# Nanobody Mutations on the Doc Toxin Surface

The target is the Death on curing protein, the Doc toxin, from Desulfovibrionales. Residues are numbered sequentially along each chain shown.

Target sequence: MKRYALEITVHAQDDLGDIGEYIESRDGEEQAHAVLDSLLEAVHSLQSLPERGNHPPEMKRLGLTGVRELHVMSYRVLYQIAAGTVYVVAFISARRDVQAQLSERLLR

Starting nanobody, the first reference: QVQLQESGGGLVQPGGSLRLSCAASGSLFYIVEMGWYRQTPGNQRELVATITSTGRTDYADSLKGRFTISRENAENTVYLQMNSLKPEDTAIYYCKYTVFDSGGRLVDYWGQGTQVTVSS

In silico complex, binder last:
């Protein structure tokens, strides 16, 4: 089975930090750690079979089929695959519009 | 704010073993990754091994399964077990922690290094 290289973009790293800070302030450190663990485990799982992620409907409607997602807890993990590498480009709340969050982050 | 303390280095004969440890103290929020790097004079630091918050490991290909990275869950400590040591493993070994601070910023911390010398 092919193992993909993995890169978490600076913007996605910032998203994780924001999520961690938000959950800590609301629910405490133990809950924040549990959520961060789950998100990072999902990210690392993309090194195998990354094509299993669906395309976000709002991006597909605009003809942008290079972005895929996994749903983890109440978050969407957004990524692209290029040249044997998975690029994780965002973590967003499931309630938010993907297009608005990704307008300047995507590979061409 | 975070201090890293390596220990366990020293002089060992070829074929021997050493166990390095690196403990973090101070205020940190979430450890994303811990790792070991090594450096010889005149060369860049090179990756030896990393371990993630969830226990996933990665190793430099050249080590051929001789080194094992592990972590102590409760004590913010990372270990490097080095077996079947060779003279070419002689280097200063540094630990690195990548963490999120309480402000949600990703920060790298490096230890001061510990010398490993493999010689008969």
């Amino acid at each position: 089975m092919k193992r993909y290289a993995l890169e978490i973009t600076v913007h996605a790293q910032d998203d994780l930090g924001d999520i961690g800070e938000y959950i800590e302030s609301r629910d405490g450190e133990e809950q924040a750690h549990a959520v961060l663990d789950s998100l990072l485990e999902a990210v690392h799982s993309l090194q195998s079979l990354p094509e299993r992620g669906n395309h976000p409907p709002e991006m597909k409607r605009l003809g942008l089929t290079g972005v895929r997602e996994l749903h983890v807890m109440s978050y969407r993990v957004l990524y692209q695959i290029a040249a044997g590498t998975v690029y994780v480009v965002a973590f967003i709340s499931a309630r938010r519009d993907v297009q608005a969050q990704l307008s300047e982050r995507l590979l061409r | 704010q975070v201090q890293l303390q390596e220990s366990g280095g020293g002089l060992v004969q070829p074929g021997g073993s050493l166990r390095l440890s690196c403990a973090a103290s101070g205020s940190l929020f979430y450890i994303v990754e811990m790792g070991w790097y090594r450096q010889t004079p005149g060369n860049q630091r090179e990756l030896v091994a990393t371990i993630t918050s969830t226990g996933r490991t990665d190793y430099a290909d050249s080590l051929k399964g001789r080194f094992t990275i592990s972590r102590e869950n409760a004590e913010n400590t990372v270990y490097l077990q080095m077996n079947s040591l060779k003279p070419e493993d002689t280097a200063i070994y540094y630990c690195k922690y990548t963490v999120f601070d309480s402000g949600g910023r990703l920060v790298d911390y490096w230890g001061q290094g510990t010398q490993v010398t493999v010689s008969s």

The structures below, and every effect on binding described with them, are computed by a prediction model; none was measured in a laboratory.

## F29→H and R56→N

This design changed F29 in CDR1 to histidine and R56 in CDR2 to asparagine. Predicted affinity was essentially unchanged, and the reference stayed as it was. In the reference, F29 lay against target residues G20, E24, E29, A32 and H33, and its backbone hydrogen-bonded to H33. R56 formed a salt bridge with target E41 and rested on H44. The new model held the nanobody in a different pose, where H29 came only marginally near target Q13 and N56 hydrogen-bonded to E41. The similar result therefore doesn't show that histidine can fill the place of F29.

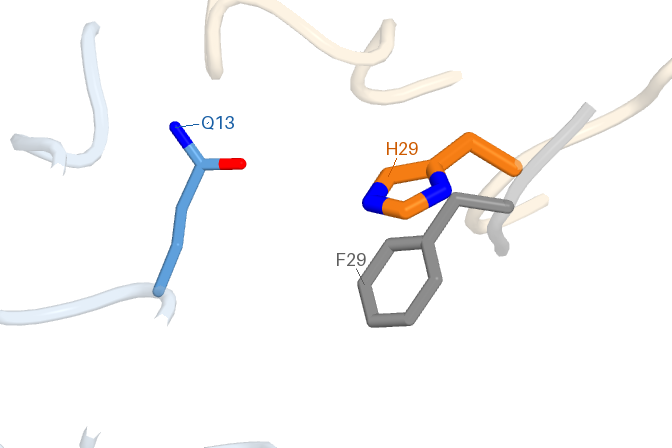
Close-up of F29→H near target Q13, with the old side chain in gray, the new one in orange, target residues in blue, and the old binder laid onto the new pose. Throughout, dashed lines are the polar contacts of just the one model drawn; the text follows the consensus of the predictions, so the two can differ.

## F100→Y

Here F100, in CDR3, became tyrosine. The design was a far poorer predicted binder and was not carried forward. F100 had sat against target L16 and G17, a small and largely nonpolar patch. With Y100, the model gave no placement that could be trusted. Tyrosine keeps the aromatic ring and adds only a hydroxyl, so the contacts offer no clear reason for so large a drop.

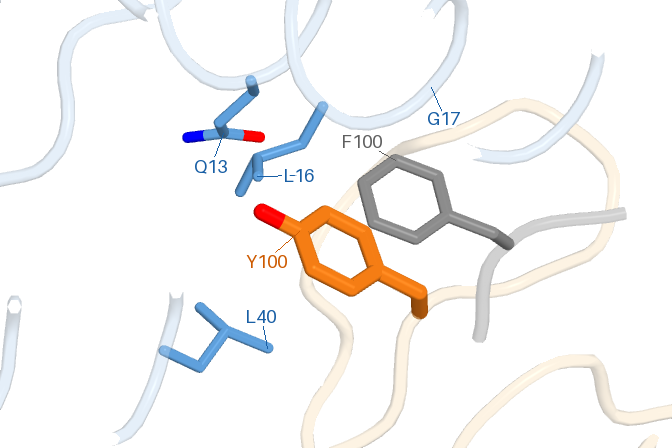
Close-up of F100→Y with target residues Q13, L16, G17 and L40.

## T54→K

The mutation replaced T54, in CDR2, with lysine. Predicted binding was weaker, so the reference was kept. T54 had touched target D37 and hydrogen-bonded to E41. K54 still lay against D37, but the hydrogen bond to E41 was gone and no salt bridge took its place. The lost bond probably contributed: a positive charge near acidic residues seems to help only if it pairs with one of them.

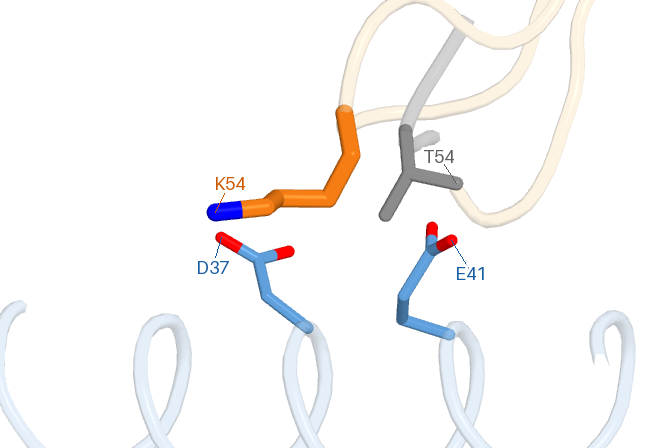
Close-up of T54→K with target residues D37 and E41.

## R56→H and F100→S

Two loops changed together: R56 in CDR2 to histidine, and F100 in CDR3 to serine. The pair was predicted to be severely damaging, and the reference stood. R56 had supplied the salt bridge to target E41 and contact with H44, while F100 had covered L16 and G17. The model could not place the new design reliably. Serine is too small and polar to replace a phenyl ring, and histidine is a less dependable positive charge than arginine. Either change may have done the harm.

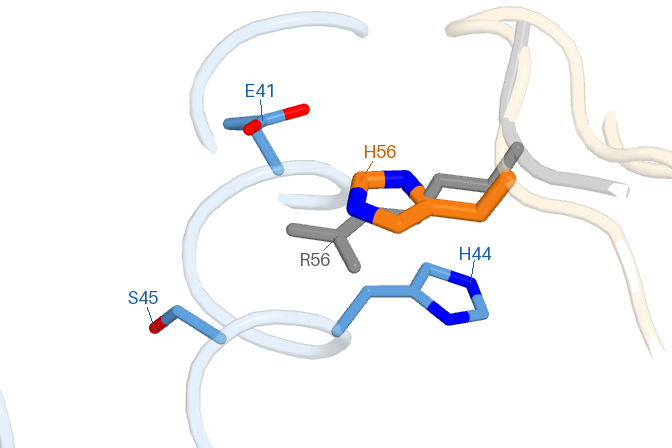
Close-up of R56→H with target residues E41, H44 and S45.

## F29→I and Y30→W

Neighboring CDR1 residues were altered here, F29 to isoleucine and Y30 to tryptophan. Predicted affinity decreased sharply, and neither mutation was retained. F29 had rested among target G20, E24, E29, A32 and H33. Y30 had packed against H33, L36 and L40 while hydrogen-bonding to D37. No convincing arrangement emerged for the new pair. Isoleucine lacks an aromatic ring, and tryptophan is bulkier than tyrosine and lacks its hydroxyl; either difference could matter, and the design cannot separate them.

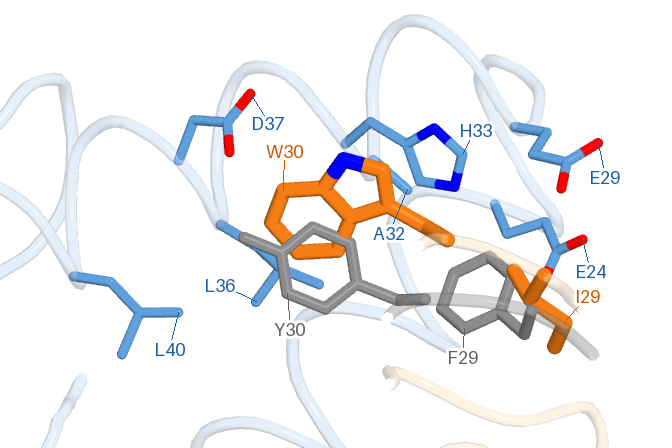
Close-up of Y30→W and F29→I with target residues E24, E29, A32, H33, L36, D37 and L40.

## Y30→R and T54→R

Two arginines were introduced, at Y30 in CDR1 and T54 in CDR2. This was a far poorer predicted binder, and the reference remained in place. Y30 had combined packing on target H33, L36 and L40 with a hydrogen bond to D37; T54 had touched D37 and hydrogen-bonded to E41. The acidic pair D37 and E41 might seem to invite positive charge, yet the interface was not modelled with confidence. Perhaps charge could not make up for the lost aromatic ring, though the two mutations were not tested apart.

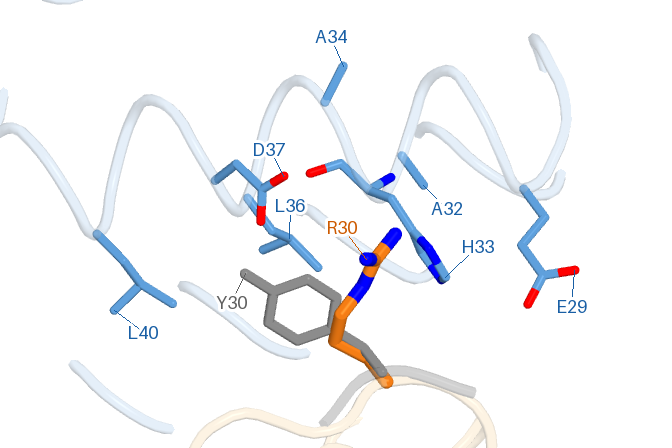
Close-up of Y30→R with target residues E29, A32, H33, A34, L36, D37 and L40, the variant laid onto the earlier design's pose.

## F29→S

F29, in CDR1, was changed to serine on its own. The mutation was predicted to be highly damaging and was dropped. The phenylalanine had spread over target G20, E24, E29, A32 and H33, with its backbone bonded to H33. After the change, the model settled on no reliable pose. Serine has a backbone too, so the likelier loss is the large nonpolar ring, which a small polar side chain cannot replace.

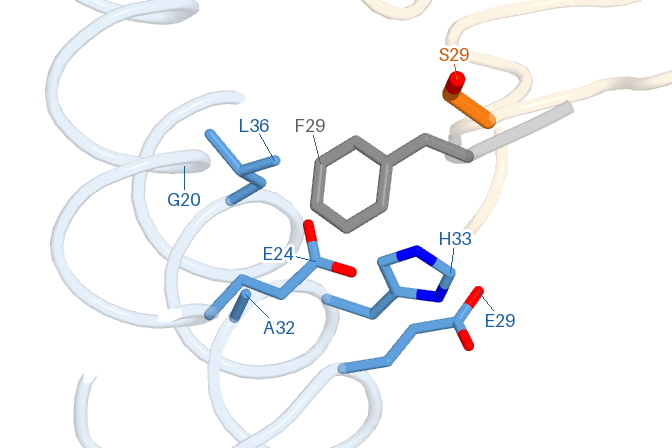
Close-up of F29→S with target residues G20, E24, E29, A32, H33 and L36.

## L28→I and F100→Y

This design joined L28→I in CDR1 to F100→Y in CDR3. Predicted affinity increased, and the design became the new reference. Residue 28 made only slight contact with target E29 before and after. Y100 kept the packing on L16 and G17, and its side chain gained a hydrogen bond to the backbone of Q13. That added bond may account for the gain, since the ring stayed in place. Yet the same tyrosine alone had fared far worse, and the contacts of residue 28 don't explain the difference.

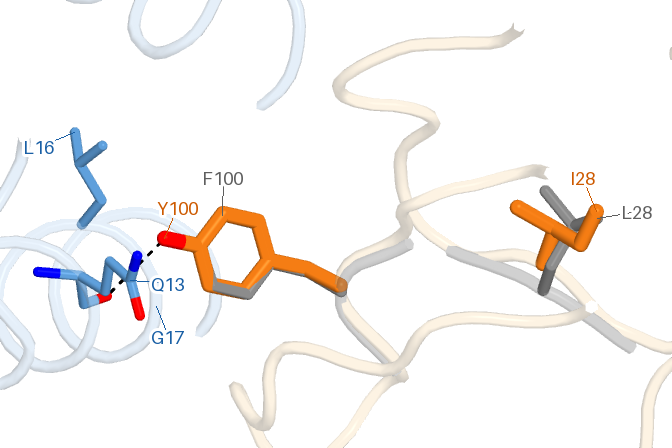
Close-up of F100→Y and L28→I with target residues Q13, L16 and G17.

## Y100→I

The CDR3 tyrosine of the new reference was replaced by isoleucine. Predicted binding was weaker, and Y100 was kept. The tyrosine had packed on target L16 and G17 and hydrogen-bonded to the backbone of Q13. I100 moved its contact to L36, while the nanobody's V32 gained packing on L40. These new nonpolar contacts evidently didn't compensate, probably because isoleucine has neither the ring nor the hydroxyl.

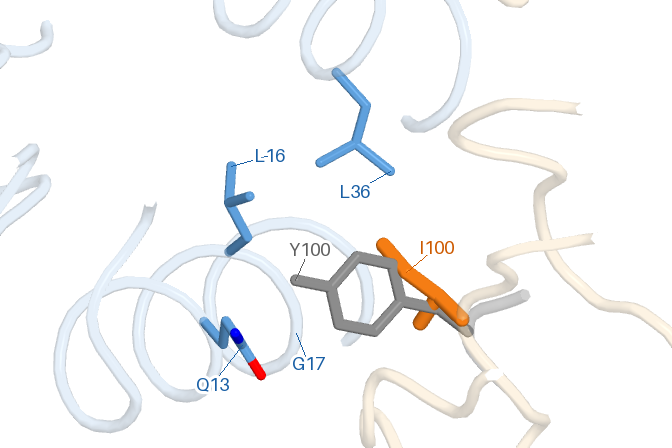
Close-up of Y100→I with target residues Q13, L16, G17 and L36.

## D58→E and L106→M

D58 in CDR2 became glutamate, and L106 in CDR3 became methionine. The design was a better predicted binder and took over as the reference. D58 had hardly met target R3, whereas E58 formed a salt bridge with it; glutamate carries the same charge on a longer side chain. M106 packed on Q13 just as L106 had. The new salt bridge is the more visible change, but the mutations came together, so the gain cannot be assigned to it.

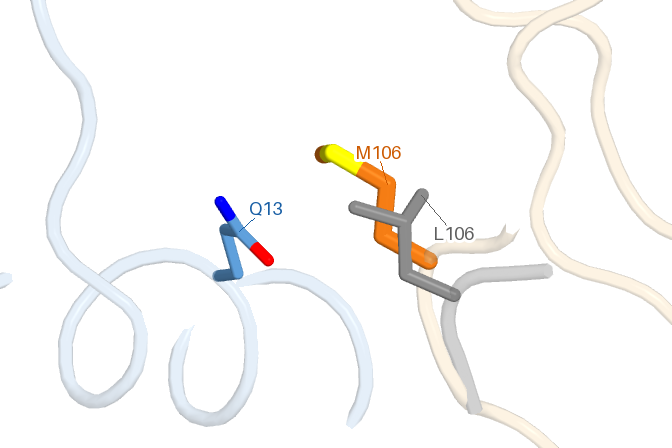
Close-up of L106→M with target residue Q13.

## Y30→K and G104→S

Y30 in CDR1 was changed to lysine and G104 in CDR3 to serine. Predicted affinity fell steeply, leaving the reference unchanged. Y30 had packed on target H33, L36, D37 and L40, and its side chain had hydrogen-bonded to D37, including its backbone. G104 had only grazed G17 and E21. The model found no dependable position for the altered design. Losing the tyrosine ring is the more plausible cause, given how little G104 contributed, but this remains an inference.

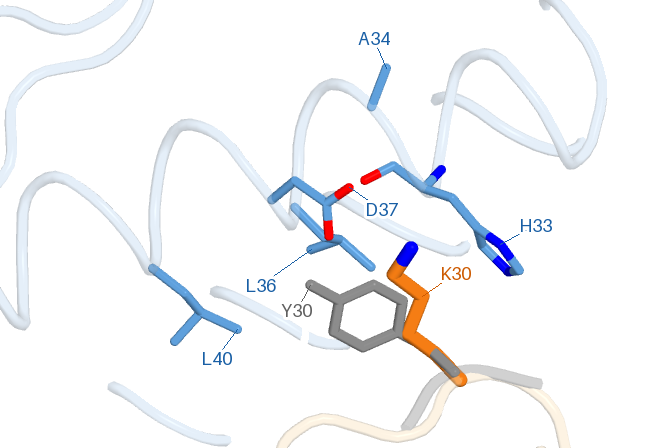
Close-up of Y30→K with target residues H33, A34, L36, D37 and L40, the variant laid onto the earlier design's pose.

## R56→V and M106→E

Here R56 in CDR2 became valine, and M106 in CDR3 became glutamate. The combination was predicted to be strongly damaging and was set aside. R56 had bridged to target E41 and packed on H44; M106 had rested on Q13. With both replaced, the predicted interface was no longer trustworthy. Valine cannot form a salt bridge with E41, and glutamate brings a charge where a nonpolar side chain had served. The individual shares are unknown.

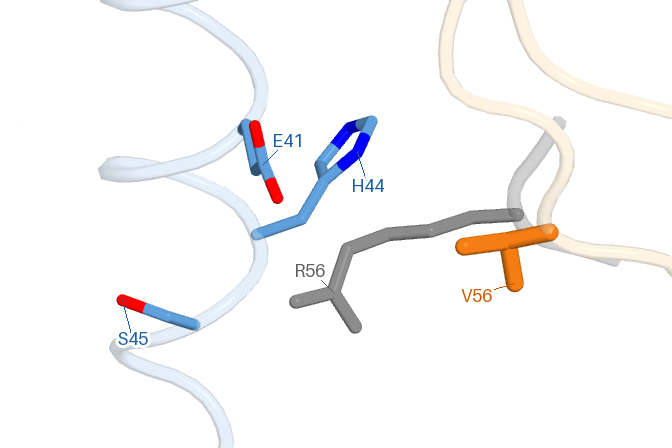
Close-up of R56→V with target residues E41, H44 and S45.

## G104→K

G104, in CDR3, was mutated to lysine. Predicted binding was stronger, and the design became the reference. The glycine had made only faint contact with target G17 and E21. K104 packed on both and formed a salt bridge with E24. As this was the only mutation, the gain belongs to it, and the likely reason is simple: a long, positively charged side chain suits a surface bearing E21 and E24.

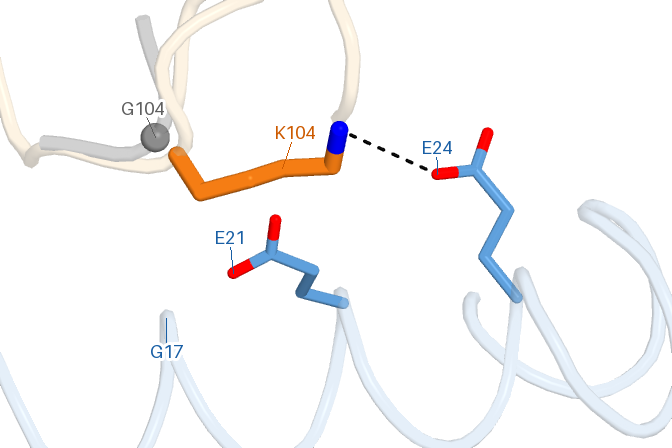
Close-up of G104→K with target residues G17, E21 and E24.

## Y30→M and Y100→E

Two tyrosines were replaced, Y30 in CDR1 by methionine and Y100 in CDR3 by glutamate. This proved a far poorer predicted binder, and both tyrosines stayed. Y30 had joined packing on target H33, L36 and L40 to hydrogen bonds with D37. Y100 had packed on L16 and G17 and bonded to the backbone of Q13. No firm pose was predicted for the pair. Methionine is nonpolar but cannot hydrogen-bond as tyrosine does, and glutamate puts charge beside L16; the fault could lie with either or both.

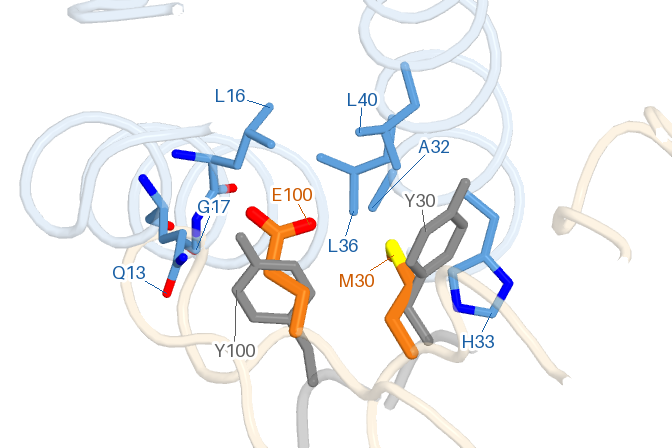
Close-up of Y30→M and Y100→E with target residues Q13, L16, G17, A32, H33, L36 and L40, the variant laid onto the earlier design's pose.

## Y30→D

This time Y30, in CDR1, changed alone, to aspartate. Predicted affinity decreased greatly, and the reference was retained. The tyrosine had packed on target H33, L36 and L40 and hydrogen-bonded to D37. The model reached no confident placement for D30. Aspartate removes the ring and would bring negative charge towards the negatively charged D37, so both lost packing and repulsion are reasonable explanations.

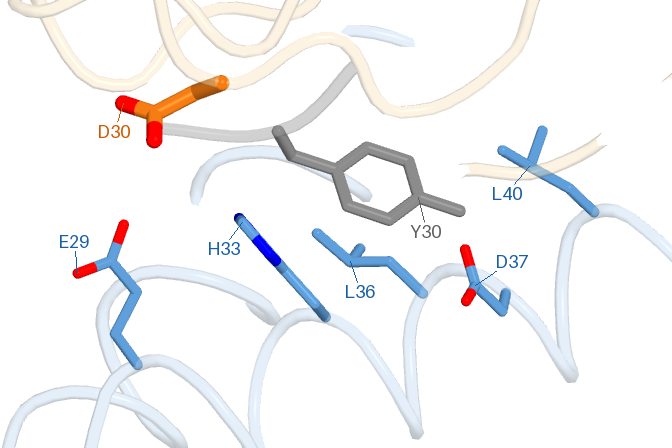
Close-up of Y30→D with target residues E29, H33, L36, D37 and L40.

## Y30→K and V32→Y

Both mutations lay in CDR1: Y30 to lysine and V32 to tyrosine. Predicted binding was much weaker, so neither was adopted. K30 kept contact with target H33 and L36 and formed a salt bridge with D37, but lost L40. Y32 packed on L40 and hydrogen-bonded to H44. Elsewhere, F29 lost G20, T54 lost its packing on E41, and Y100 lost its hydrogen bond to Q13. The new polar contacts apparently did not repay these losses.

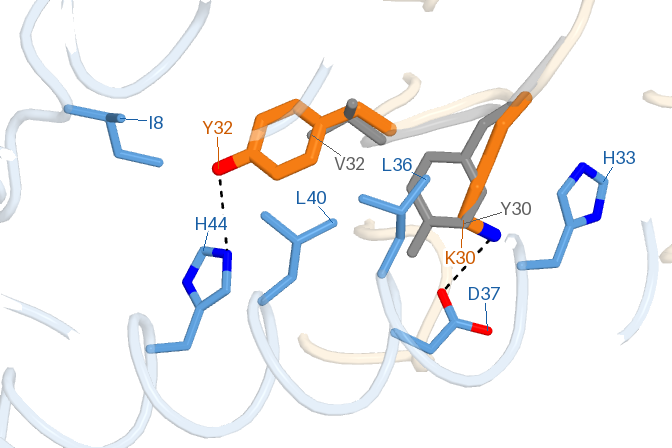
Close-up of Y30→K and V32→Y with target residues I8, H33, L36, D37, L40 and H44.

## Y100→F and K104→G

In CDR3, Y100 became phenylalanine and K104 became glycine. The design was a poorer predicted binder, and the reference held. F100 kept its packing on target L16 and G17 but lost the hydrogen bond to the backbone of Q13. G104 gave up the packing and the salt bridge with E24, though its backbone hydrogen-bonded to E21. Losing two polar contacts fits the decline, without showing which counted more.

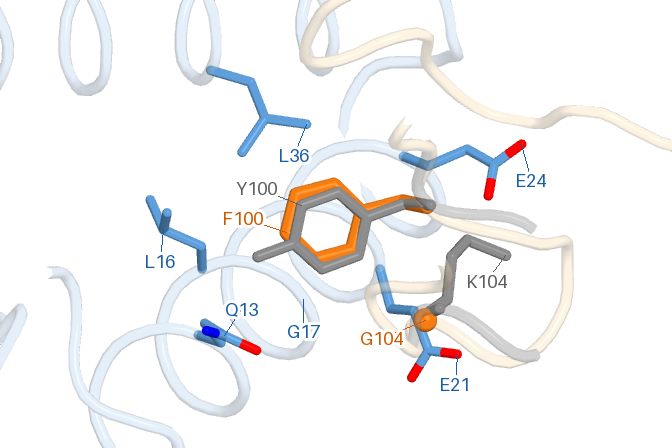
Close-up of Y100→F and K104→G with target residues Q13, L16, G17, E21, E24 and L36.

## E58→W

E58, in CDR2, was exchanged for tryptophan. The mutation was predicted to be tolerated, with affinity about the same, and E58 stayed in the reference. The glutamate had formed a salt bridge with target R3; W58 packed on R3 instead. A broad aromatic surface can lie against arginine, which may be why it served about as well as the opposite charge.

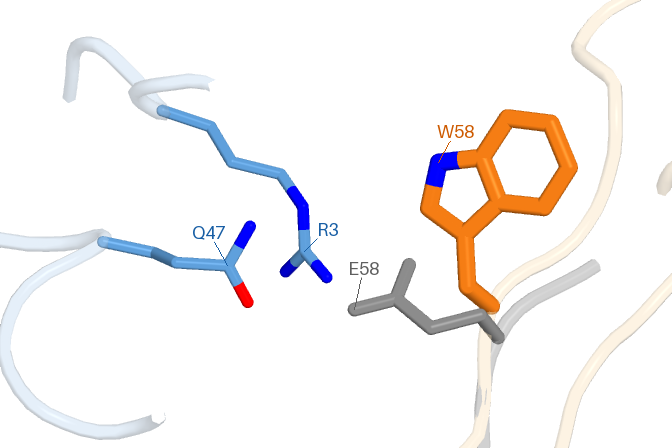
Close-up of E58→W with target residues R3 and Q47.

## Y30→R and T54→S

Y30 in CDR1 became arginine, and T54 in CDR2 became serine. Predicted affinity dropped heavily, and the reference again stood. Y30 had provided packing on target H33, L36 and L40 and hydrogen bonds to D37; T54 had packed on D37 and E41 and hydrogen-bonded to E41. The pose could not be modelled with confidence. Serine keeps threonine's hydroxyl, so the loss of the tyrosine ring seems the likelier cause, though it was not isolated.

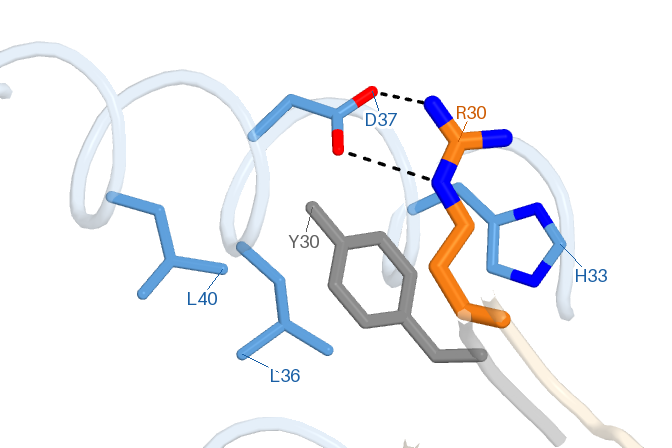
Close-up of Y30→R with target residues H33, L36, D37 and L40.

## The final design

The best design overall was the reference that had carried G104→K, together with L28→I, D58→E, F100→Y and L106→M. It was a far better predicted binder than the starting nanobody, with a confidently modelled interface.

Final sequence: QVQLQESGGGLVQPGGSLRLSCAASGSIFYIVEMGWYRQTPGNQRELVATITSTGRTEYADSLKGRFTISRENAENTVYLQMNSLKPEDTAIYYCKYTVYDSGKRMVDYWGQGTQVTVSS

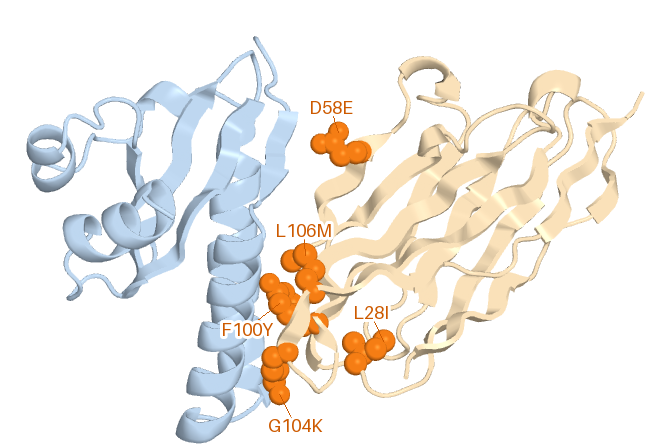
The whole final complex, with the target in pale blue, the binder in pale orange, and the side chains that differ from the start as orange spheres.

## What this target wants from a binder

The predictions favor a binder that sets aromatic side chains on the nonpolar parts of the target's helices and matches charges around them. Position 30 is the most demanding. Tyrosine packs on H33, L36 and L40 and hydrogen-bonds to D37, and every design that replaced it fell far behind. Only aspartate was tested there alone, but even a lysine that bridged to D37 came with a large loss. Position 29 favors phenylalanine: serine alone was highly damaging, while histidine appeared only in a different pose.

Position 100 favors tyrosine, which covers L16 and G17 and reaches the backbone of Q13. Isoleucine alone was worse. The support for tyrosine over phenylalanine is less secure, because that change failed alone and succeeded only beside L28→I.

Charge works best where it finds a partner. Lysine at 104, facing E21 and E24, has the clearest support. Arginine at 56 pairs with E41, although its replacements were always tested with other mutations. At 58, glutamate and tryptophan both suit R3. Threonine at 54 is preferable to lysine, and a nonpolar side chain at 106 suits Q13, with methionine's advantage over leucine unproven.

The predictions advise against trading the CDR1 aromatics for small or charged side chains, and against adding positive charge near D37 and E41 at the cost of contacts already made.